# Side-chain changes in a nanobody directed at a bacterial peptidyl-prolyl isomerase

The target is a bacterial peptidyl-prolyl cis-trans isomerase, an enzyme that speeds rotation about the peptide bond preceding proline.

Target sequence: MYKFLVIILIALSFAACKKEEKAQKQEVTPAKPAQLKEIQIPDNVMTTDSGLQYIVLEEGNGVQPQKGQEVSAHYTGMLMSGKKFDSSYDRNEPIVFHVGVGEMIPGFDEGVFTMKTGEKRRLFIPSNLAYGEGGIPGVIPPNATLVFDVELVAVKQ

Starting nanobody (VHH, 118 residues): QVQLVESGGGLVQAGGSLRLSCAASRSFGRIVIMGWYRQAPGKQRELVADILDEDYYNYADSVKGRFTIARDNAKNTAYLQMNSLKPEDTAVYYCNAILLFTRRPNLWGQGTQVTVSS

In silico complex, binder last:
Amino acid sequence: MYKFLVIILIALSFAACKKEEKAQKQEVTPAKPAQLKEIQIPDNVMTTDSGLQYIVLEEGNGVQPQKGQEVSAHYTGMLMSGKKFDSSYDRNEPIVFHVGVGEMIPGFDEGVFTMKTGEKRRLFIPSNLAYGEGGIPGVIPPNATLVFDVELVAVKQ
Amino acid sequence: QVQLVESGGGLVQAGGSLRLSCAASRSFGRIVIMGWYRQAPGKQRELVADILDEDYYNYADSVKGRFTIARDNAKNTAYLQMNSLKPEDTAVYYCNAILLFTRRPNLWGQGTQVTVSS
Repeated sequence: MYKFLVIILIALSFAACKKEEKAQKQEVTPAKPAQLKEIQIPDNVMTTDSGLQYIVLEEGNGVQPQKGQEVSAHYTGMLMSGKKFDSSYDRNEPIVFHVGVGEMIPGFDEGVFTMKTGEKRRLFIPSNLAYGEGGIPGVIPPNATLVFDVELVAVKQ
Repeated sequence: QVQLVESGGGLVQAGGSLRLSCAASRSFGRIVIMGWYRQAPGKQRELVADILDEDYYNYADSVKGRFTIARDNAKNTAYLQMNSLKPEDTAVYYCNAILLFTRRPNLWGQGTQVTVSS
């Protein structure tokens, strides 16, 4: 009789341990992704009067948009840390907007406005041409420089 | 000229439920976060709930366990299911969206009245 009661108590103890072990597994998060490669602004970067910086990754041979024209563009947006926060390529759907009229953040709007169809650029957008001191909580840190790889896909008449 | 259109407000008895909806008029730019704020008479506007995606969302302490936020990205629509409503939930409820790439990243709806009678 006494040995049977001891066995039952041990079994209940093991069950409680297994529950706690399973719960603790839920708190183990994976290590951060493999080391992000910080993005560096190259020495040969172009700088516009606004302070927007860019490099041409691939020359375009099409038309340059005029103020107010509808354009379509593919992009990948990153922080200087190399962390991607958005990409139109992941959706296989370019962004469509009217260029040169302030629909987009100033640095992106200026960058696309000076591109030709088919051109690819990397934009380095200082925070005063993006989201400034406020950033976007949970997405864009305060005072962040944004990096955009942009392809101007089309300019609509 | 993205617009947020709220619906689903109204008058309800305490203990009842309402479902608020907020639709963006078009998918111009990337809507990153959608949320709901409320403002009772004489009070400051306060966060009720917001959502980035199914893994990243927040609730005010006063509504935890009673309210549920959900989002349908294909429709650019956010929903607020409000259960076990109390008179202190009476307020104008405002939809909020945070957009990437737009000059005005914070977009607000016009608000919908929720009134909870005792």

The target site combines aromatic residues (Tyr75, Phe85, Phe108, Tyr131, Phe148), other nonpolar residues (Ile95, Met104, Ile105, Ile136, Val139) and charged ones (Glu70, Asp86, Arg91, Glu93, Glu103). Numbering is sequential along each chain and follows no antibody scheme.

All structures and effects on binding come from computation, not experiment. Each round alters the parent sequence, meaning the best design so far, and is compared with it. The starting nanobody has no reliably predicted binding mode.

## 1. Threonine 102 to arginine

Changing threonine 102 to arginine in CDR3 is predicted to be neutral. A long cationic side chain replaces a small polar one, but neither version settles on the target, and the parent sequence stays.

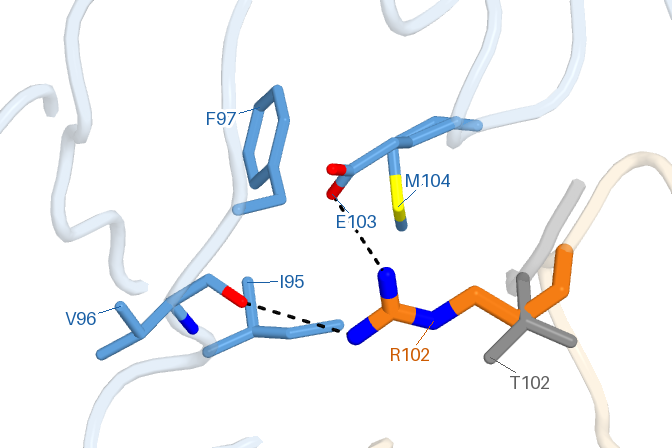
Threonine 102 (gray, old binder overlaid on the new pose) to arginine (orange), with target residues including Ile95, Glu103 and Met104 in blue. Each close-up shows one of several predicted models, with close polar atoms joined by dashes; the description keeps to bonds found in a majority of the models.

## 2. Phenylalanine 28 to threonine

With phenylalanine 28 changed to threonine in CDR1, the design ranks about the same. Its placement is uncertain with or without the aromatic ring, and the change is not kept.

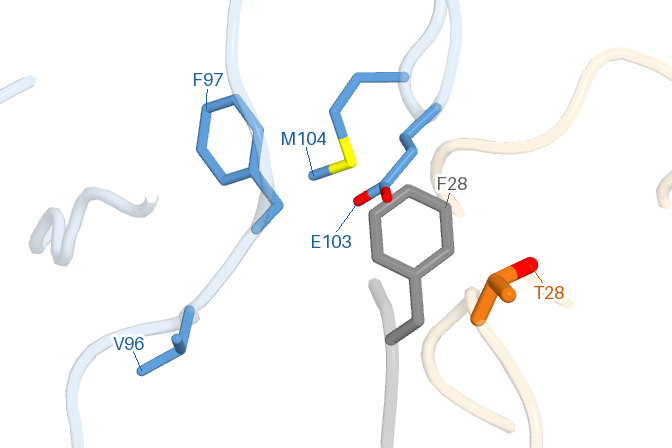
Phenylalanine 28 to threonine, with target Val96, Phe97, Glu103 and Met104.

## 3. Glycine 29 to glutamate

Changing glycine 29 to glutamate in CDR1 is expected neither to help nor to hurt. Adding charge and restricting the backbone yields no defined interface, so glycine remains.

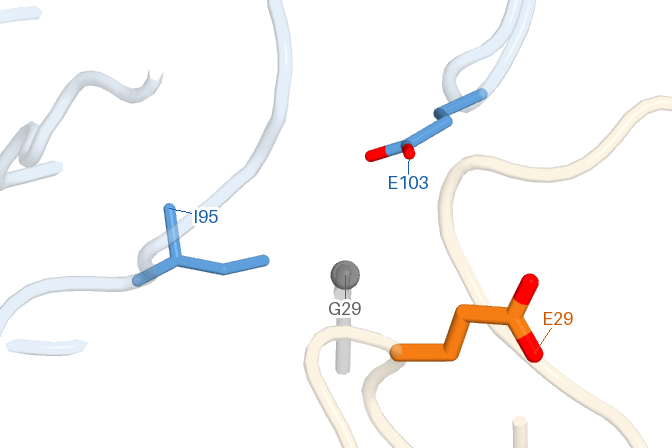
Glycine 29 to glutamate, with target Ile95 and Glu103.

## 4. Leucine 100 to tyrosine

The change of leucine 100 to tyrosine in CDR3 is expected to reduce affinity and is discarded. A bulky ring with a hydroxyl may fit less well than an aliphatic chain, but neither model offers dependable contacts to support that idea.

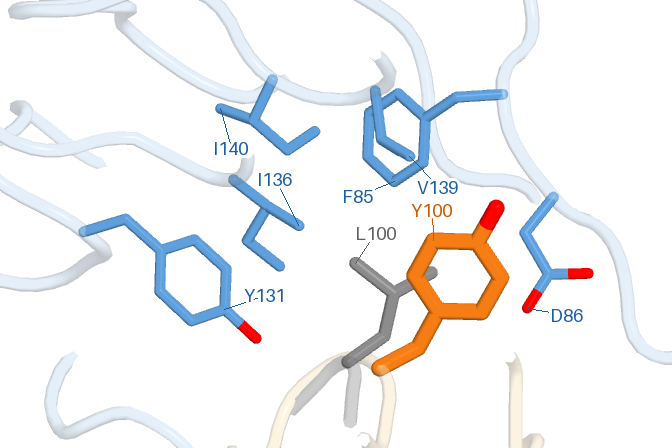
Leucine 100 to tyrosine, with target Phe85, Asp86, Tyr131 and Ile136.

## 5. Leucine 100 to methionine

Changing leucine 100 to methionine is predicted to be tolerated, without gain. The side chain stays nonpolar and similar in size, the binding mode stays unresolved, and leucine is retained.

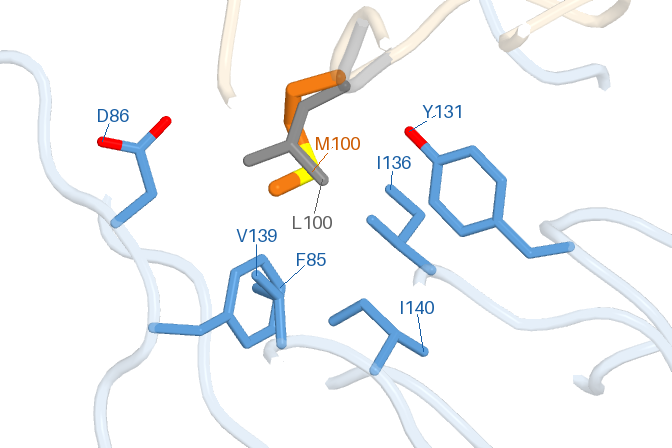
Leucine 100 to methionine, with target Phe85, Ile136, Val139 and Ile140.

## 6. Leucine 99 to isoleucine

Changing leucine 99 to isoleucine in CDR3 is expected to enhance affinity, and this variant becomes the parent sequence. The nanobody now adopts a defined pose, although Ile99 only grazes target Tyr131. So slight a contact does not explain the gain. One possibility is that isoleucine, which branches closer to the backbone, favors a loop shape that presents its neighbors to the target.

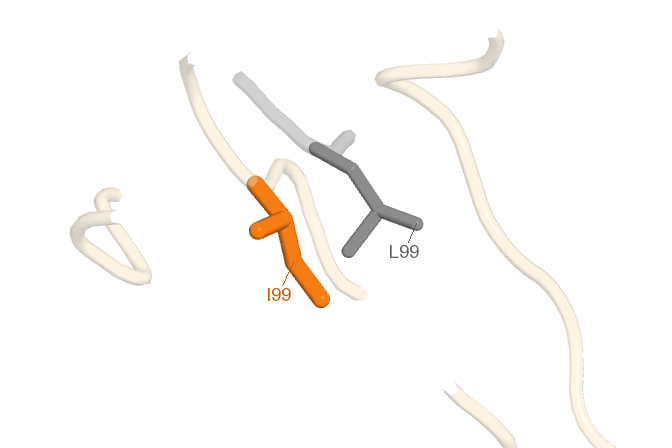
Leucine 99 to isoleucine, with no target residue near enough to be drawn.

## 7. Leucine 100 to isoleucine

A change of leucine 100 to isoleucine ranks level with the parent sequence and is not adopted. Leucine rests against target Phe85 and Val139, while isoleucine, in a shifted pose, keeps both and adds Ile136. This nonpolar patch appears to accept either shape.

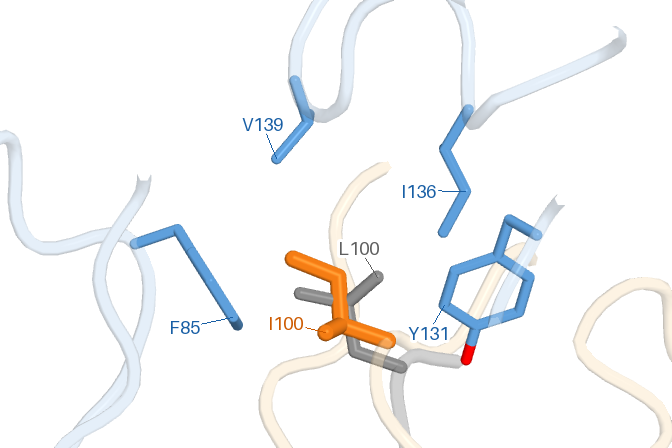
Leucine 100 to isoleucine, the old binder overlaid on the new pose, with target Phe85, Ile136 and Val139.

## 8. Arginine 30 to glutamate

With arginine 30 changed to glutamate in CDR1, the nanobody is predicted to bind more weakly. Arginine hydrogen-bonds to the backbone of target Phe85 and lies against target Asp86, to which its own backbone also bonds. Glutamate leaves no dependable pose, plausibly because it brings a negative charge beside that aspartate. Arginine stays.

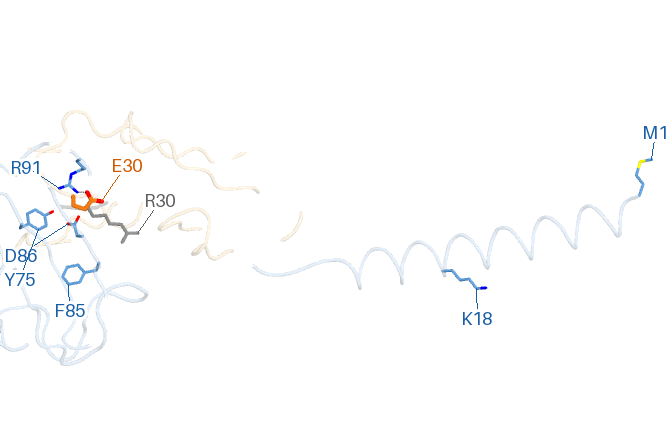
Arginine 30 to glutamate, with target Tyr75, Phe85, Asp86 and Arg91.

## 9. Arginine 103 to aspartate

Changing arginine 103 to aspartate in CDR3 is expected to hurt and is rejected. The arginine shares a backbone-to-backbone hydrogen bond with target Glu103, whereas the variant cannot be placed reliably. Aspartate could in principle make the same bond, so repulsion from the glutamate or an altered loop shape may be responsible.

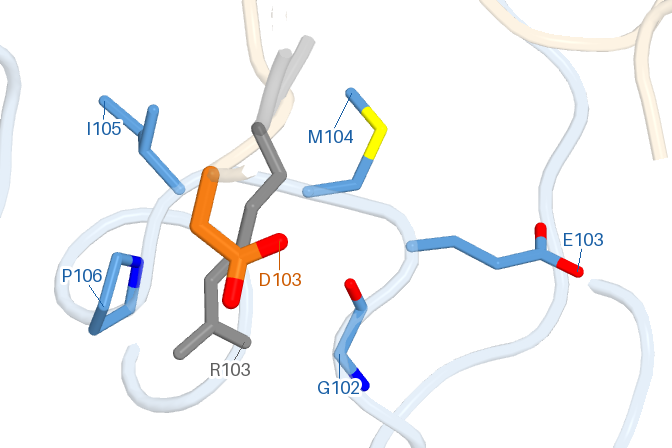
Arginine 103 to aspartate, with target Gly102 through Pro106.

## 10. Phenylalanine 101 to aspartate

The change of phenylalanine 101 to aspartate in CDR3 is predicted to be severely damaging. The ring occupies a pocket formed by target Tyr75, Ile95, Met104, Ile105, Phe108 and Phe148, while the residue's backbone hydrogen-bonds to target Tyr131 and the Ile105 backbone. With aspartate, the defined pose disappears. A short, charged group would likely leave this oily pocket unfilled and be costly to remove from water. The parent sequence stands.

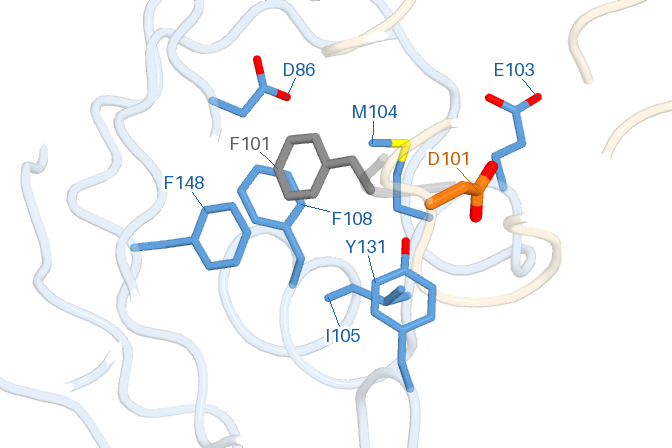
Phenylalanine 101 to aspartate, the variant overlaid on the earlier pose, with target Met104, Ile105, Phe108 and Phe148.

## 11. Leucine 100 to methionine

Changing leucine 100 to methionine, now beside binder Ile99, is expected to leave affinity about the same. As the pose shifts, methionine keeps target Phe85 and exchanges Val139 for Ile136 and Ile140, and binder Arg103 meets target Pro106. The extra contacts bring no predicted advantage, and leucine stays.

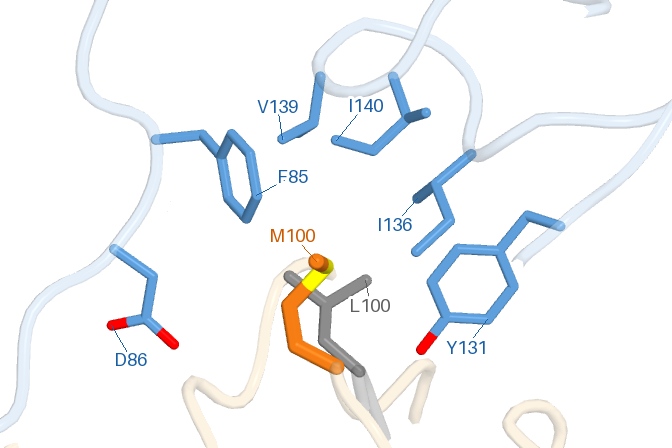
Leucine 100 to methionine, with target Phe85, Ile136, Val139 and Ile140.

## 12. Changes at positions 30, 56 and 101

Combining arginine 30 to glutamate, tyrosine 56 to tryptophan and phenylalanine 101 to tyrosine gives a design that ranks worse. It has no settled pose and is dropped. Binder Tyr56, in CDR2, has no consistent contact to lose. The glutamate is already unfavorable alone, and a hydroxyl at position 101 may suit the nonpolar pocket poorly, but their shares cannot be separated.

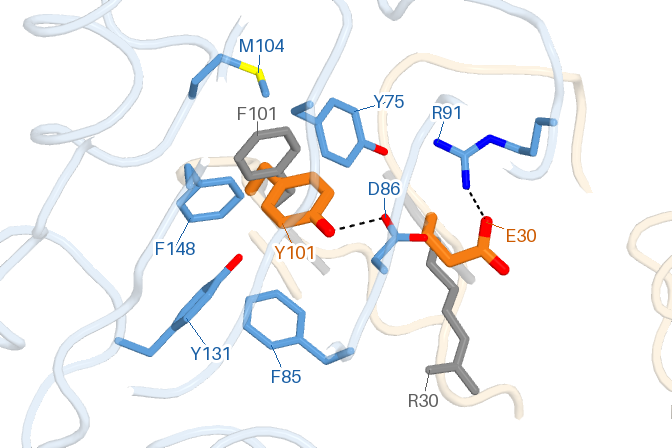
Phenylalanine 101 to tyrosine and arginine 30 to glutamate, with target Tyr75, Phe85, Asp86 and Phe148.

## 13. Changes at positions 29, 32 and 105

Together, glycine 29 to glutamate, valine 32 to isoleucine and proline 105 to isoleucine are expected to reduce affinity sharply. In the parent sequence, CDR1 Gly29 brushes target Tyr75, Asp86 and Arg91, CDR1 Val32 contacts target Val139, and CDR3 Pro105 sits against target Tyr131 and Ile136. The variant loses its defined placement and is discarded. Crowding or repulsion near target Asp86 and loss of proline's rigidity are plausible causes, though no change is isolated.

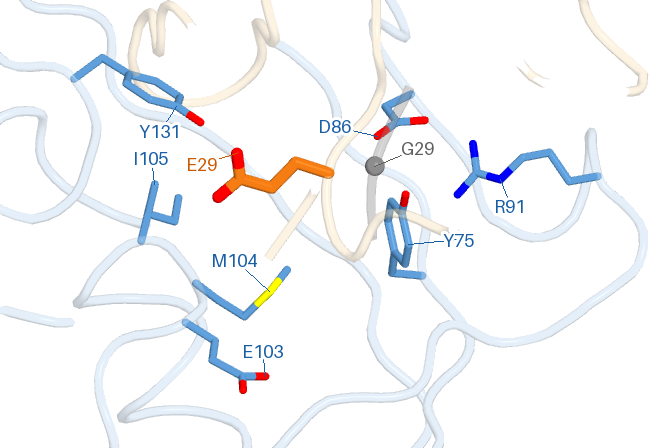
Glycine 29 to glutamate, the variant overlaid on the earlier pose, with target Tyr75, Asp86 and Arg91.

## 14. Phenylalanine 101 to leucine

With phenylalanine 101 changed to leucine, the nanobody is predicted to bind much more tightly and becomes the parent sequence. Leucine retains both backbone hydrogen bonds and every pocket contact except target Ile95. In the shifted pose, binder Arg103 gains target Pro106, binder Leu100 loses target Val139, and binder Thr102 loses its backbone bond to target Tyr131.

Added contact therefore cannot account for the gain. A smaller, more flexible side chain that is still hydrophobic may seat in the pocket with less strain.

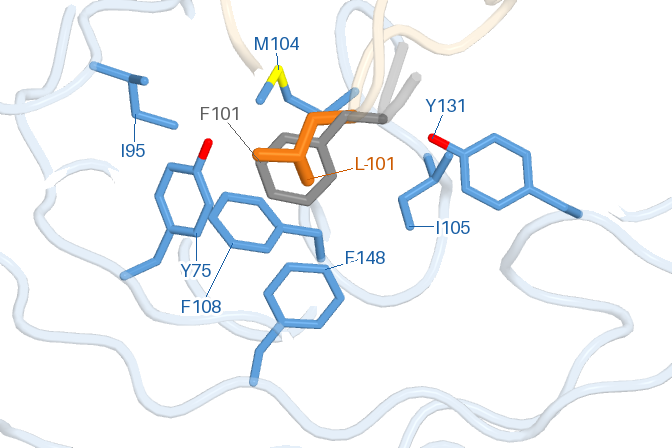
Phenylalanine 101 to leucine, with target Tyr75, Ile95, Met104, Ile105, Phe108 and Phe148.

## 15. Changes at positions 29, 57 and 100

The combination of glycine 29 to alanine, tyrosine 57 to valine and leucine 100 to glutamate ranks far worse and is not kept. Binder Glu100 still contacts target Phe85 and Asp86, but loses Ile136 and places its charge close to the aspartate. Alanine trades glycine's faint contacts for a light touch on target Ile95, and CDR2 position 57 makes no lasting contact in either form.

The pose moves, and CDR1 loses the Arg26 bond to the target Val96 backbone, the Phe28 contact with target Phe97, and the Arg30 backbone bond to target Asp86. Repulsion at position 100 is a reasonable explanation, although the other changes may contribute.

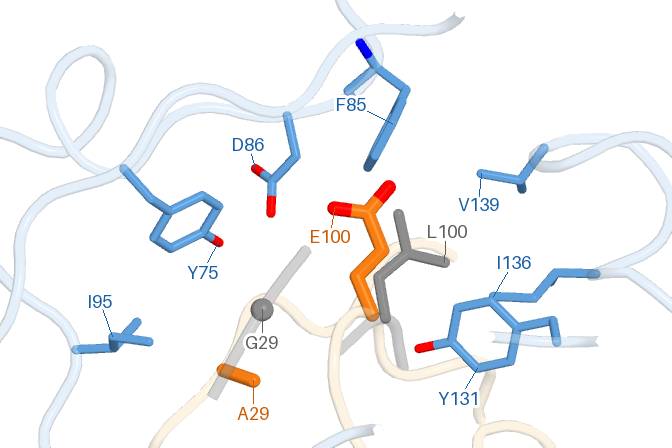
Leucine 100 to glutamate and glycine 29 to alanine, with target Phe85, Asp86, Ile95 and Ile136.

## 16. Changes at positions 28, 99 and 102

Changing phenylalanine 28 to threonine, isoleucine 99 to leucine and threonine 102 to arginine is expected to hurt greatly. Binder Phe28 lies against target Phe97 and Met104, whereas threonine only skims Ile95. Binder Arg102 replaces glancing contacts with packing against target Ile95 and Met104 and a hydrogen bond to the Val96 backbone.

In the shifted pose, binder Arg26 loses its own bond to that backbone, Arg30 its backbone bond to target Asp86, and Leu100 its contact with target Ile136. Position 99 has no steady contact either way, so any effect it has is presumably indirect. The parent sequence is retained.

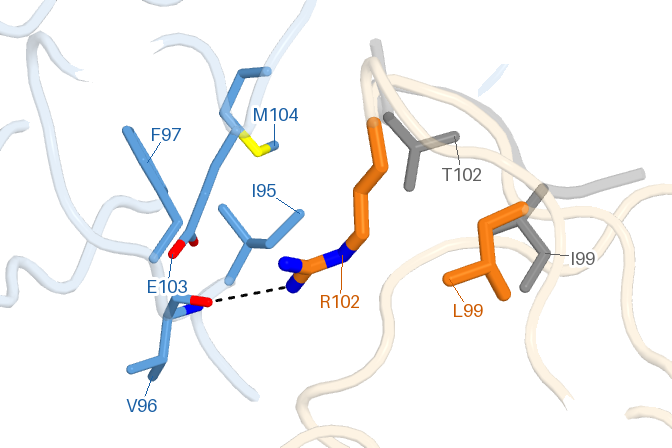
Threonine 102 to arginine and isoleucine 99 to leucine, with target Ile95, Val96, Phe97 and Met104.

## 17. Changes at positions 28, 55 and 102

Phenylalanine 28 to threonine, aspartate 55 to glycine and threonine 102 to arginine are jointly predicted to be advantageous, and all are carried forward. Binder Thr28 gives up the ring's packing and bonds through its backbone to target Arg91, while the binder Arg102 backbone bonds to target Tyr131. CDR2 position 55 has no persistent contact before or after.

As the pose shifts, binder Arg26 forms a salt bridge with target Glu70, and binder Gln1 and Ser27 meet target Glu103 and Glu93, respectively. Binder Arg103 leaves target Pro106. This variant differs from that of round 16 only in having Ile99 and Gly55, so one or both matter considerably. Round 6 points toward isoleucine, but removing an acid may also suit this acid-rich site.

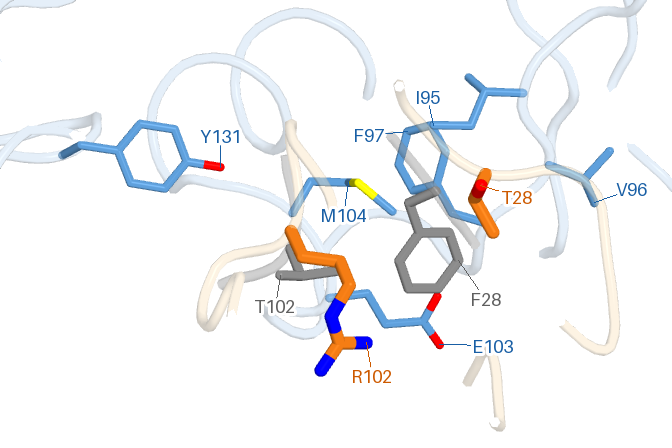
Phenylalanine 28 to threonine and threonine 102 to arginine, with target Ile95, Phe97, Met104 and Tyr131.

## What the target wants from a binder

The best design overall comes from round 17 and ranks far better than the start. It carries Thr28, Gly55, Ile99, Leu101 and Arg102, and its interface is predicted with confidence.

Final sequence: QVQLVESGGGLVQAGGSLRLSCAASRSTGRIVIMGWYRQAPGKQRELVADILDEGYYNYADSVKGRFTIARDNAKNTAYLQMNSLKPEDTAVYYCNAIILLRRRPNLWGQGTQVTVSS

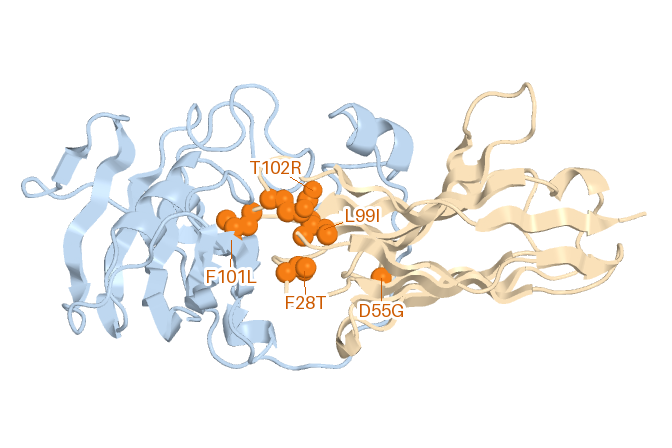
The whole final complex, with the target pale blue, the binder pale orange and side chains that differ from the start as orange spheres.

The predictions favor a hydrophobic CDR3 anchor. At binder position 101, leucine suits the pocket of target Tyr75, Met104, Ile105, Phe108 and Phe148 much better than phenylalanine. Position 100 favors a medium-sized nonpolar side chain against target Phe85, with leucine, isoleucine and methionine about equal. Isoleucine is preferred to leucine at 99, perhaps for loop shape. Backbone hydrogen bonds from positions 101 to 103 and packing by binder Pro105 complete this part of the modelled interface.

Around the anchor, the favored design places arginines 26, 30 and 103 beside target Glu70, Asp86 and Glu103, respectively. Binder Val32 contacts target Val139, Tyr37 and Leu47 contact target Ile10, and Leu52 contacts target Ile7, though none is tested alone. Binder Thr28, Gly55 and Arg102 are supported only as a set.

The predictions disfavor acidic side chains at binder positions 30, 103 and especially 101, and probably at 100, where tyrosine also ranks worse. Gly29 and Pro105 are prudent to keep, although that evidence comes only from combined changes.